The target is a PemK-like, MazF-like toxin of a type II toxin-antitoxin system from Haloferacales.

Target sequence, possibly a single domain: MLLEQGAIIWAVDPFKDNGEGRPWLVIGNSEAPFHGEQYICLALTSKTYHDEALPLREDDYDDAPLSMQSHIMPWSVATIERKDIERYVTAVGRHPLEKALERLGRYIDIDD

Starting nanobody, numbered sequentially rather than by an antibody scheme: EVQLVESGGGLVQAGGSLRLSCVASGIEVELRILAWYRQPPGNERDWVATIMGRKLEYADSVKGRFTVSRDNAKNTLYLQMNSLEPEDTATYYCWDFSLDIWGQGTLVTVSS

Modelled complex:
Amino acid sequence: MLLEQGAIIWAVDPFKDNGEGRPWLVIGNSEAPFHGEQYICLALTSKTYHDEALPLREDDYDDAPLSMQSHIMPWSVATIERKDIERYVTAVGRHPLEKALERLGRYIDIDD
Amino acid sequence: EVQLVESGGGLVQAGGSLRLSCVASGIEVELRILAWYRQPPGNERDWVATIMGRKLEYADSVKGRFTVSRDNAKNTLYLQMNSLEPEDTATYYCWDFSLDIWGQGTLVTVSS
């Protein structure tokens, strides 16, 4: 059983020392090495003072919307291990996923 | 310590029904991604159904006949199996996605 692209999961934040979880958007596809044991993800945030964060609207969700106004952080990339996933939360549709991937692509292109 | 314990298996005639239970300890079934698998005699384990949040998914072979549910107060995952066929004969396992933990299984035998 595999999580699909666009899933929003709750998992431990590897950048925090306190073991607390946060929501993550699954962006990795089936071509990634170890897909299924590891998932390439972008963090979500409820804070809004990042100009590059992508707001999620109610119609962006394929399932129930998150309770708080949430944003995708397309620069906040992590590989999340299956064992660290605490729960499935919801999912987004194709459009917010495409926007997030386009934005991430801008950040990881080769500098001139 | 996390444990999953299945029960409710037995002998049933074709066309009959059974409800399997999976009692969890050390985790809350409400928060988890959980699944049912089955292993027919002499064969590999096959995916049957998954519950994740409010989302339910079923293998094509059981759609319309099997229903997954949970009782959060009893910390129990259920598999309601209706219109049973001899091909449903298997040991049924409950499984936690993130921890990759299996129960001991419960045997279901469907006679013609």
């Amino acid at each position: 059983m595999l999580l699909e692209q666009g899933a929003i999961i709750w998992a431990v934040d590897p950048f925090k020392d306190n073991g607390e979880g946060r929501p993550w958007l699954v962006i990795g596809n089936s071509e990634a090495p170890f897909h299924g044991e590891q998932y390439i993800c972008l963090a979500l945030t409820s804070k809004t003072y990042h100009d590059e964060a992508l707001p999620l609207r109610e119609d962006d969700y394929d399932d129930a919307p998150l309770s708080m106004q949430s944003h995708i952080m397309p620069w906040s990339v992590a590989t999340i291990e299956r064992k660290d996933i605490e729960r499935y939360v919801t999912a987004v549709g194709r459009h917010p996923l495409e926007k997030a991937l386009e934005r991430l692509g801008r950040y990881i292109d080769i500098d001139d | 310590e996390v444990q999953l314990v299945e029960s409710g298996g037995g002998l049933v005639q074709a066309g009959g029904s059974l409800r399997l239970s999976c009692v969890a300890s050390g985790i809350e079934v409400e928060l988890r991604i959980l699944a049912w698998y089955r292993q027919p005699p002499g064969n590999e384990r096959d995916w049957v159904a998954t519950i994740m949040g409010r989302k339910l998914e079923y293998a094509d072979s059981v759609k319309g006949r099997f229903t997954v549910s949970r009782d959060n107060a009893k910390n129990t995952l259920y598999l309601q199996m209706n219109s049973l066929e001899p091909e449903d004969t298997a040991t049924y396992y409950c499984w936690d996605f993130s921890l990759d933990i299996w129960g001991q299984g419960t045997l279901v035998t469907v006679s013609s």

All structures and binding outcomes described here were computed, and none came from an experiment.

## Mutant 1: positions 31 and 98

The first mutant combined L to T at position 31 in CDR1 with S to D at position 98 in CDR3, and was predicted to bind more weakly than the starting design. The binder's L31 had rested against target R87, while S98 lay against target K83 and hydrogen-bonded to the I85 backbone. The mutant could not be placed reliably on the target, and neither substitution could be singled out as the cause. The starting design remained the template.

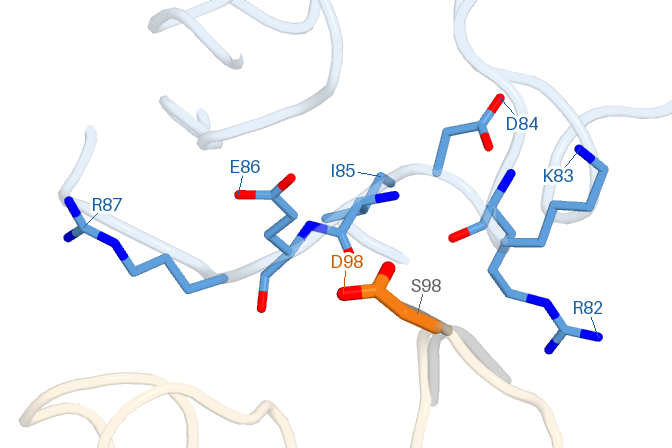
S to D at position 98, overlaid on the earlier design's pose near target K83 and I85, with the old side chain gray, the new one orange and target residues blue. Dashes in these pictures mark polar contacts in a single prediction; only those that persist from model to model count as bonds in the text.

## Mutant 2: position 98

On its own, S to E at position 98 gave weaker predicted binding. An acid might have seemed a good partner for the target's K83, but no dependable model of the complex emerged. Serine's hydroxyl can donate a hydrogen bond to a backbone carbonyl, which a charged carboxylate cannot, so the bond to target I85 was a likely casualty.

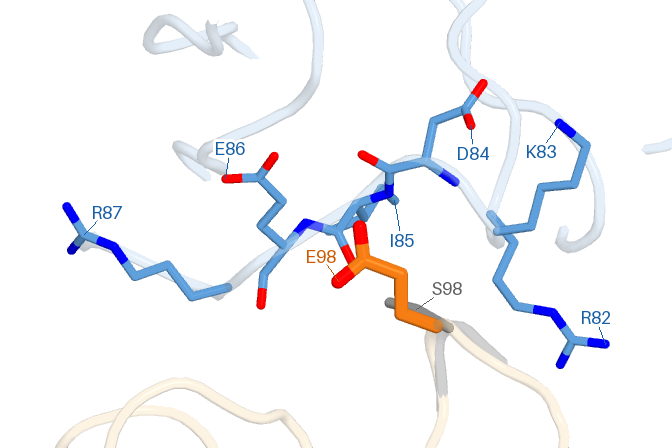
S to E at position 98, superimposed on the earlier pose beside target residues R82 to R87.

## Mutant 3: positions 31 and 50

With L to Q at position 31 and T to H at position 50 in CDR2, the nanobody was predicted to bind more tightly. Q31 kept the contact with target R87 and added a backbone-to-backbone hydrogen bond with target Y88, while H50 lay against target M1 as threonine had. The binder's E57 also no longer sat close to the like-charged target E4. The new bond and the eased repulsion may both have helped, though the credit could not be divided between the substitutions. This mutant became the template.

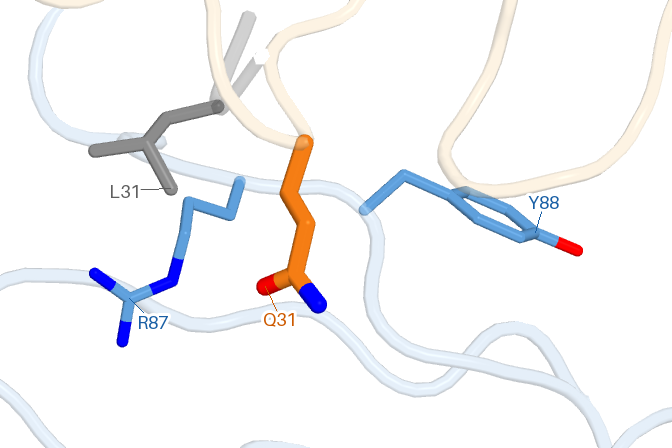
L to Q at position 31, with target R87 and Y88.

## Mutant 4: position 32

Changing R to P at position 32 in CDR1 weakened predicted binding sharply. The arginine had hydrogen-bonded to the backbone of target E86, and with proline the binder found no well-defined position. Proline has no donor to offer, and its ring may also have strained the loop right beside Q31.

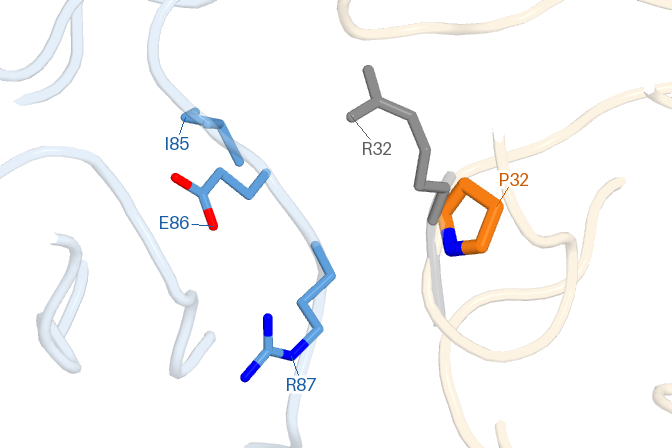
R to P at position 32, next to target I85, E86 and R87.

## Mutant 5: position 100

The mutant with D to L at position 100 in CDR3 was predicted to bind more weakly. D100 lay against target R82, with which it had formed a salt bridge in the starting design. Leucine preserved the contact, and the binder's R54 picked up another with target A64. Losing the negative charge beside an arginine probably outweighed that gain.

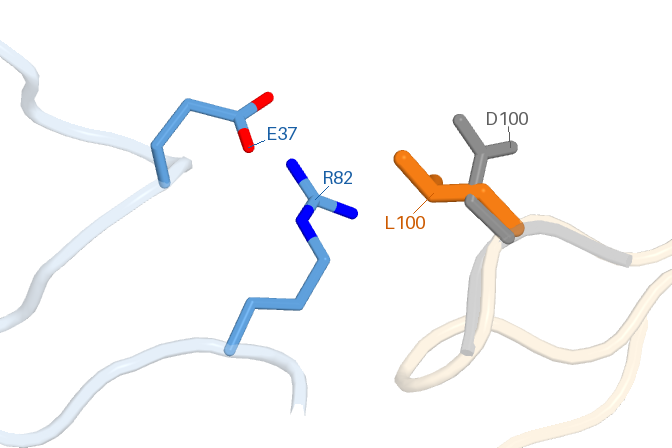
D to L at position 100, with target E37 and R82.

## Mutant 6: positions 32 and 55

Pairing R to I at position 32 with K to R at position 55 in CDR2 produced much weaker predicted binding. K55 had only grazed target D63 and Y88, and arginine conserved its charge. Isoleucine, like proline, could not reproduce the side-chain hydrogen bond from R32 to target E86. That made position 32 the likelier cause, although the modelled complex was too uncertain to inspect and position 55 was not tested alone.

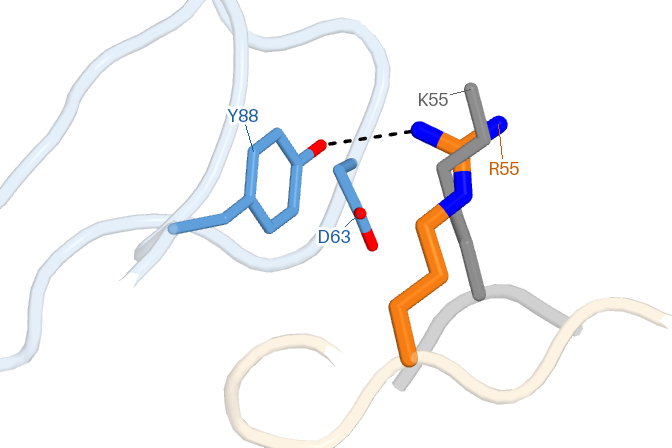
K to R at position 55, near target D63 and Y88.

## Mutant 7: position 33

After I to F at position 33 in CDR1, the binder was predicted to bind far more weakly. I33 had nestled against both M1 and Y88 of the target, whereas the mutant had no trustworthy docked arrangement. Phenylalanine is also hydrophobic, so the difficulty was probably one of shape, with a broad, rigid ring in a space suited to isoleucine.

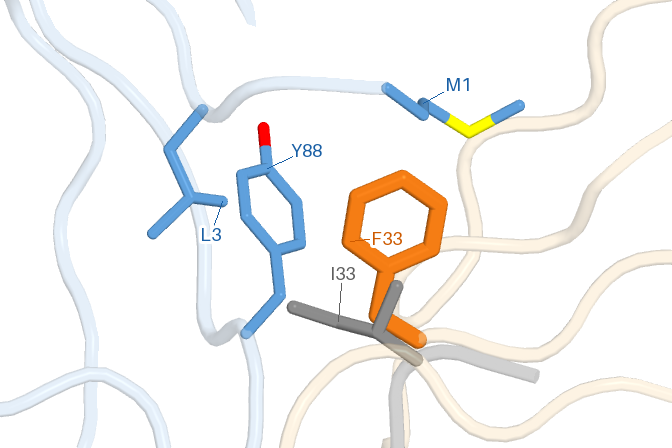
I to F at position 33, among target M1, L3 and Y88.

## Mutant 8: position 99

Substituting L to F at position 99 in CDR3 led to tighter predicted binding. Leucine had hardly reached target K83, but phenylalanine settled against it, and the binder's neighbouring S98 regained its own contact with that lysine. An aromatic face can cover a lysine's methylene chain and interact favorably with its charge, which may explain the gain. F99 was carried forward in the template.

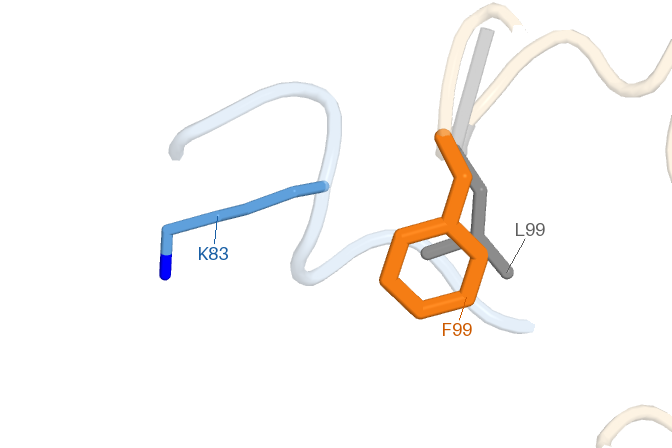
L to F at position 99, beside target K83.

## Mutant 9: position 98

The S to G substitution at position 98 was predicted to weaken binding. Without the hydroxyl, the hydrogen bond to target I85 disappeared, and glycine merely brushed target R82, K83 and I85. Further away, the binder's Q31 lost its contact with target R87 and its backbone bond with Y88, while binder I33 and K55 gained contacts with R87 and Y88 respectively. Together with the acidic mutants, this suggested that serine's small hydrogen-bonding side chain helped hold the interface in register.

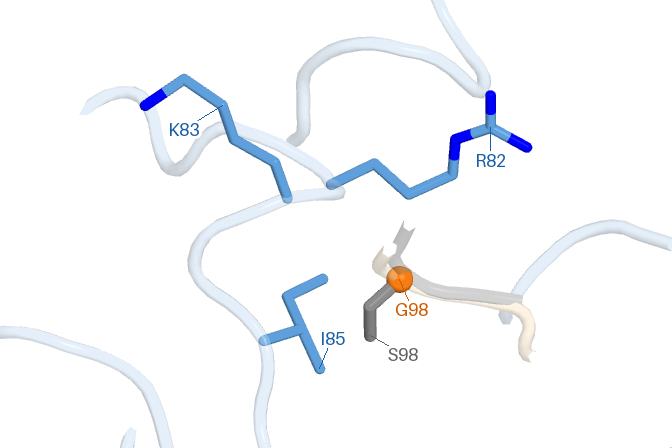
S to G at position 98, with target R82, K83 and I85.

## Mutant 10: position 100

Predicted binding was much weaker with D to P at position 100. Proline kept only a glancing contact with target R82, and a new contact between the binder's R32 and target E86 did not compensate. Like leucine, it removed the negative charge. The larger penalty may have reflected an added constraint on the CDR3 backbone.

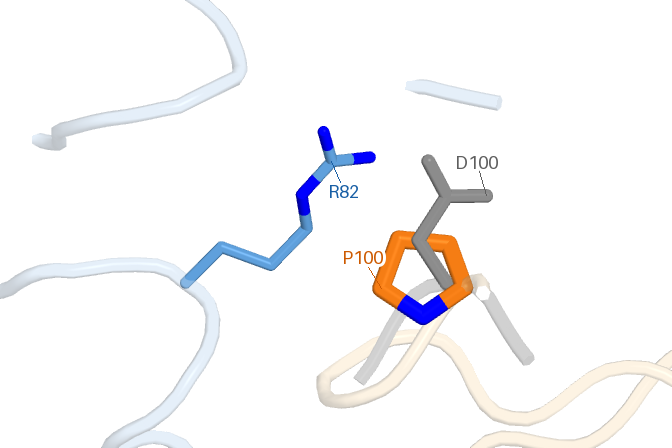
D to P at position 100, alongside target R82.

## Mutant 11: position 53

A mutant carrying G to K at position 53 in CDR2 was predicted to bind far more weakly. The glycine had sat just within reach of target Y88, and with lysine the complex could not be modelled with confidence. A glycine that contributes little contact can still matter, either by leaving room or by allowing a backbone turn that other residues resist.

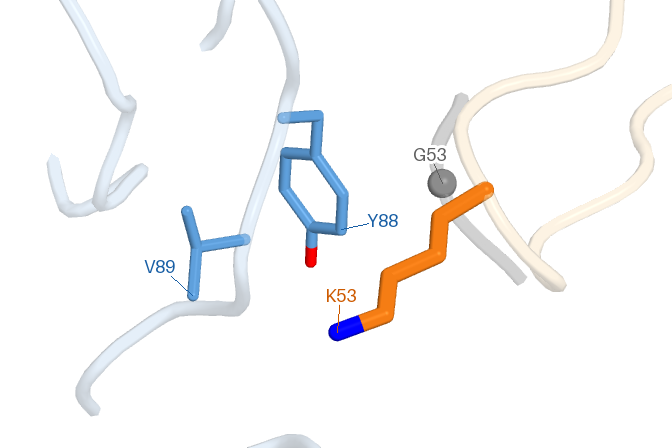
G to K at position 53, near target Y88 and V89.

## Mutant 12: position 54

Changing R to Y at position 54 in CDR2 gave a nanobody predicted to bind more tightly. The arginine had formed a salt bridge with target D63, yet the tyrosine made no persistent contact with the target, so the contacts did not explain the improvement. Exposed salt bridges often contribute little, and this one appeared dispensable. Y54 joined the template.

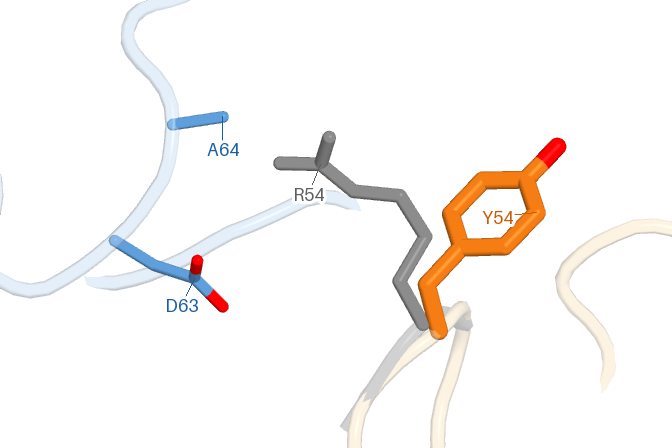
R to Y at position 54, with target D63 and A64.

## Mutant 13: position 31

With Q to R at position 31, predicted binding became much weaker. The new arginine still lay against target R87, but now placed one positive charge beside another. The backbone hydrogen bond with target Y88 was gone, as was the contact between binder S98 and target K83. Repulsion plausibly unsettled a stretch where neutral glutamine had fitted closely.

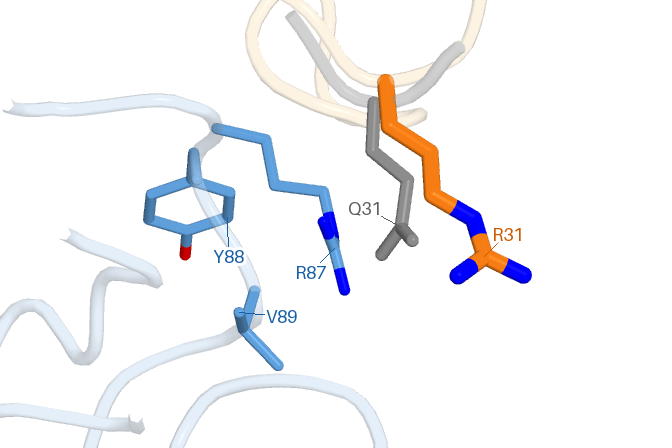
Q to R at position 31, beside target R87, Y88 and V89.

## Mutant 14: position 97

The F to L substitution at position 97 in CDR3 was predicted to weaken binding greatly. F97 had occupied a site lined by target M1, L3, Y39 and R82, while its backbone hydrogen-bonded to R82. The leucine mutant had no convincing placement on the target. A smaller aliphatic side chain probably left too much of this site unfilled.

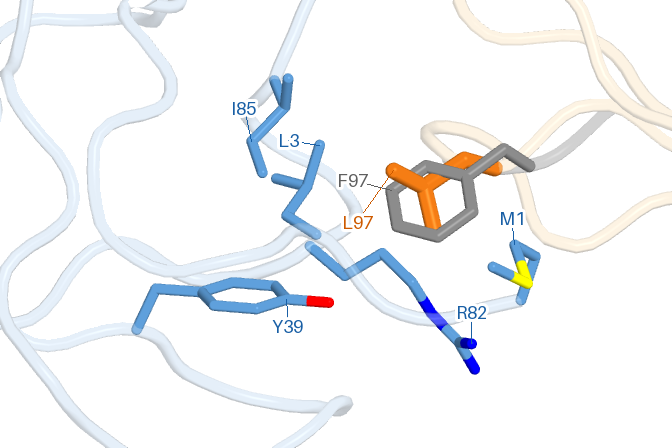
F to L at position 97, surrounded by target M1, L3, Y39, R82 and I85.

## Mutant 15: position 53

For G to S at position 53, the prediction was much weaker binding. Several contacts were nevertheless gained: S53 hydrogen-bonded to the backbone of target Y88, the binder's framework Y37 did the same with target M1, and binder D100 lay against target R82 in a salt bridge. However, the backbone bond between binder Q31 and Y88 was lost. Even a small side chain seemed to shift the fit here, though the contacts alone did not account for so large a penalty.

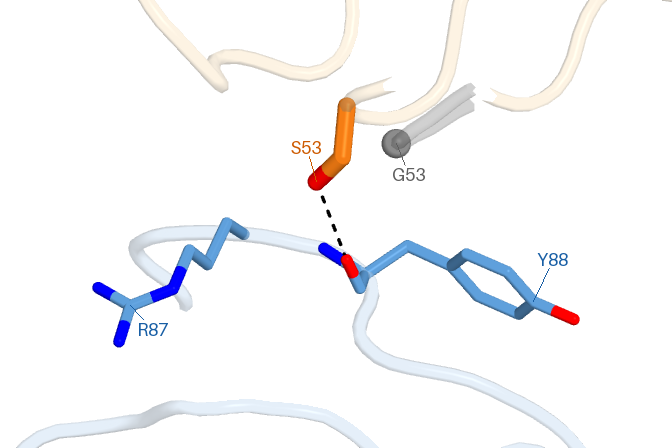
G to S at position 53, next to target R87 and Y88.

## Mutant 16: position 97

The mutant with F to W at position 97 was predicted to bind more tightly. Tryptophan retained the contacts with target M1, L3, Y39 and R82 and the backbone bond to R82. It also reached target I85 and hydrogen-bonded to the M1 backbone, while the binder's W95 gave up its contact with M1. Given the leucine result, the site appeared to reward a large aromatic ring, with the indole NH as a bonus. W97 was kept in the template.

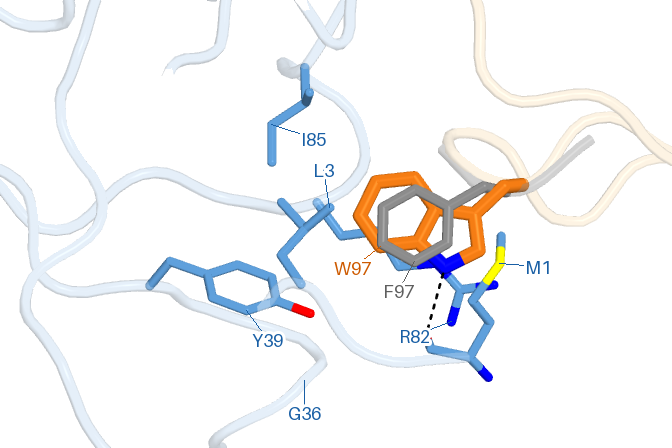
F to W at position 97, among target M1, L3, G36, Y39, R82 and I85.

## Mutant 17: position 95

Weaker binding was predicted for W to Y at position 95 in CDR3. Both rings made only marginal contact with target R82, and the differences lay elsewhere. Binder M52 met target M1 and binder K55 formed a salt bridge with target E4, but F99 came away from target K83. W95 may therefore have acted indirectly, supporting the CDR3 shape that presented F99.

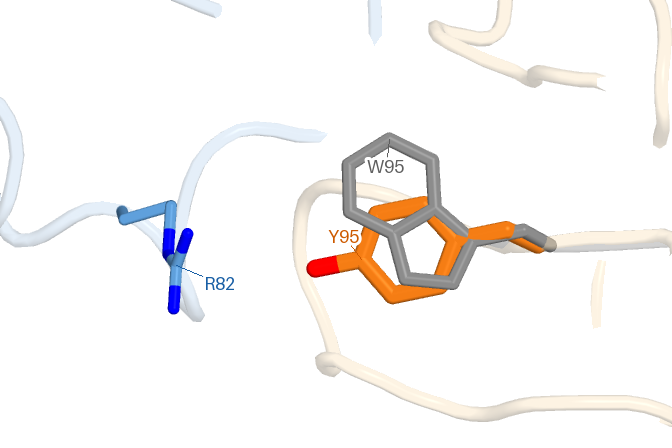
W to Y at position 95, with target R82.

## Mutant 18: position 33

Exchanging I to L at position 33 gave weaker predicted binding. Leucine touched target M1 and Y88 just as isoleucine had, so the contacts offered no explanation. Taken with the larger loss for phenylalanine, the result suggested a site sensitive to shape, where isoleucine's branching close to the backbone fitted best.

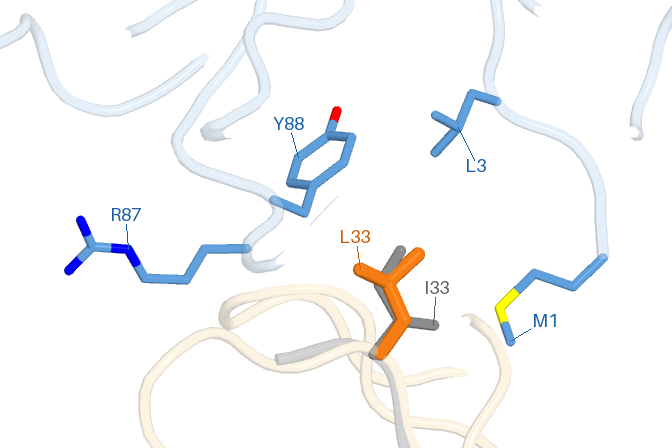
I to L at position 33, with target M1, L3, R87 and Y88.

## Mutant 19: position 53

With G to D at position 53, the nanobody was predicted to bind far more weakly, and its position on the target was poorly determined. Positive, neutral and negative side chains had now all been costly at this spot beside target Y88. That pointed to limited space or a need for glycine's backbone freedom, rather than to charge.

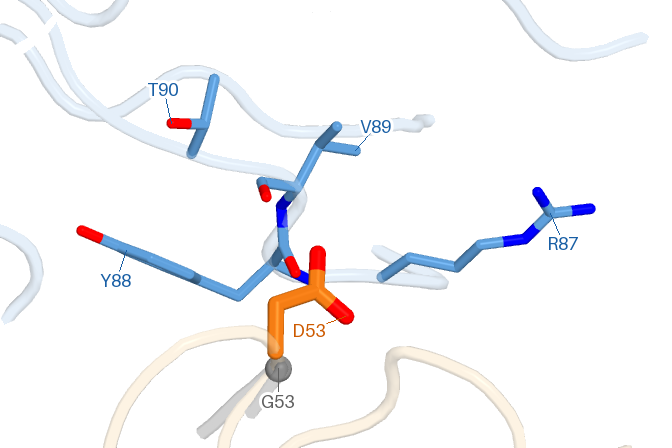
G to D at position 53, laid onto the earlier design's pose near target R87, Y88, V89 and T90.

## The resulting design

The best design overall was mutant 16, which carried Q31, H50, Y54, W97 and F99. It was predicted to bind far more tightly than the starting nanobody, although confidence in its modelled interface was only moderate.

Its sequence: EVQLVESGGGLVQAGGSLRLSCVASGIEVEQRILAWYRQPPGNERDWVAHIMGYKLEYADSVKGRFTVSRDNAKNTLYLQMNSLEPEDTATYYCWDWSFDIWGQGTLVTVSS

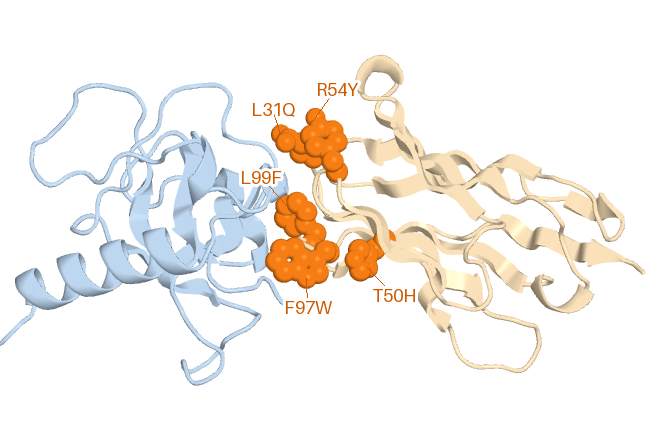
The whole final complex, with the target pale blue, the binder pale orange and the side chains that differ from the start as orange spheres.

## What the target wants from a binder

The predictions favored a large aromatic residue at binder position 97, best of all tryptophan, filling the site formed by target M1, L3, Y39, R82 and I85. Next to it they favored serine at 98, bonding to the target's I85 backbone, and phenylalanine at 99, against target K83. Tryptophan at 95 and aspartate at 100 were worth keeping, although neither made a firm contact in the final model.

Along the target strand from E86 to Y88, the models preferred neutral glutamine at binder position 31, arginine at 32 and isoleucine at 33, which bridged target M1 and Y88. In CDR2, H50 covered target M1, though its benefit was never separated from that of Q31, while M52 and K55 lay against target Y88. Position 53 called for glycine, and tyrosine did better than arginine at 54 for reasons that remained unclear.

The predictions argued against a positive charge facing target R87, any side chain at binder position 53, a smaller aliphatic residue at 97, an acid or glycine at 98, proline at 32 or 100, and a bulkier or differently branched residue at 33. Overall, they favored close packing and hydrogen bonds to the target's backbone over additional salt bridges.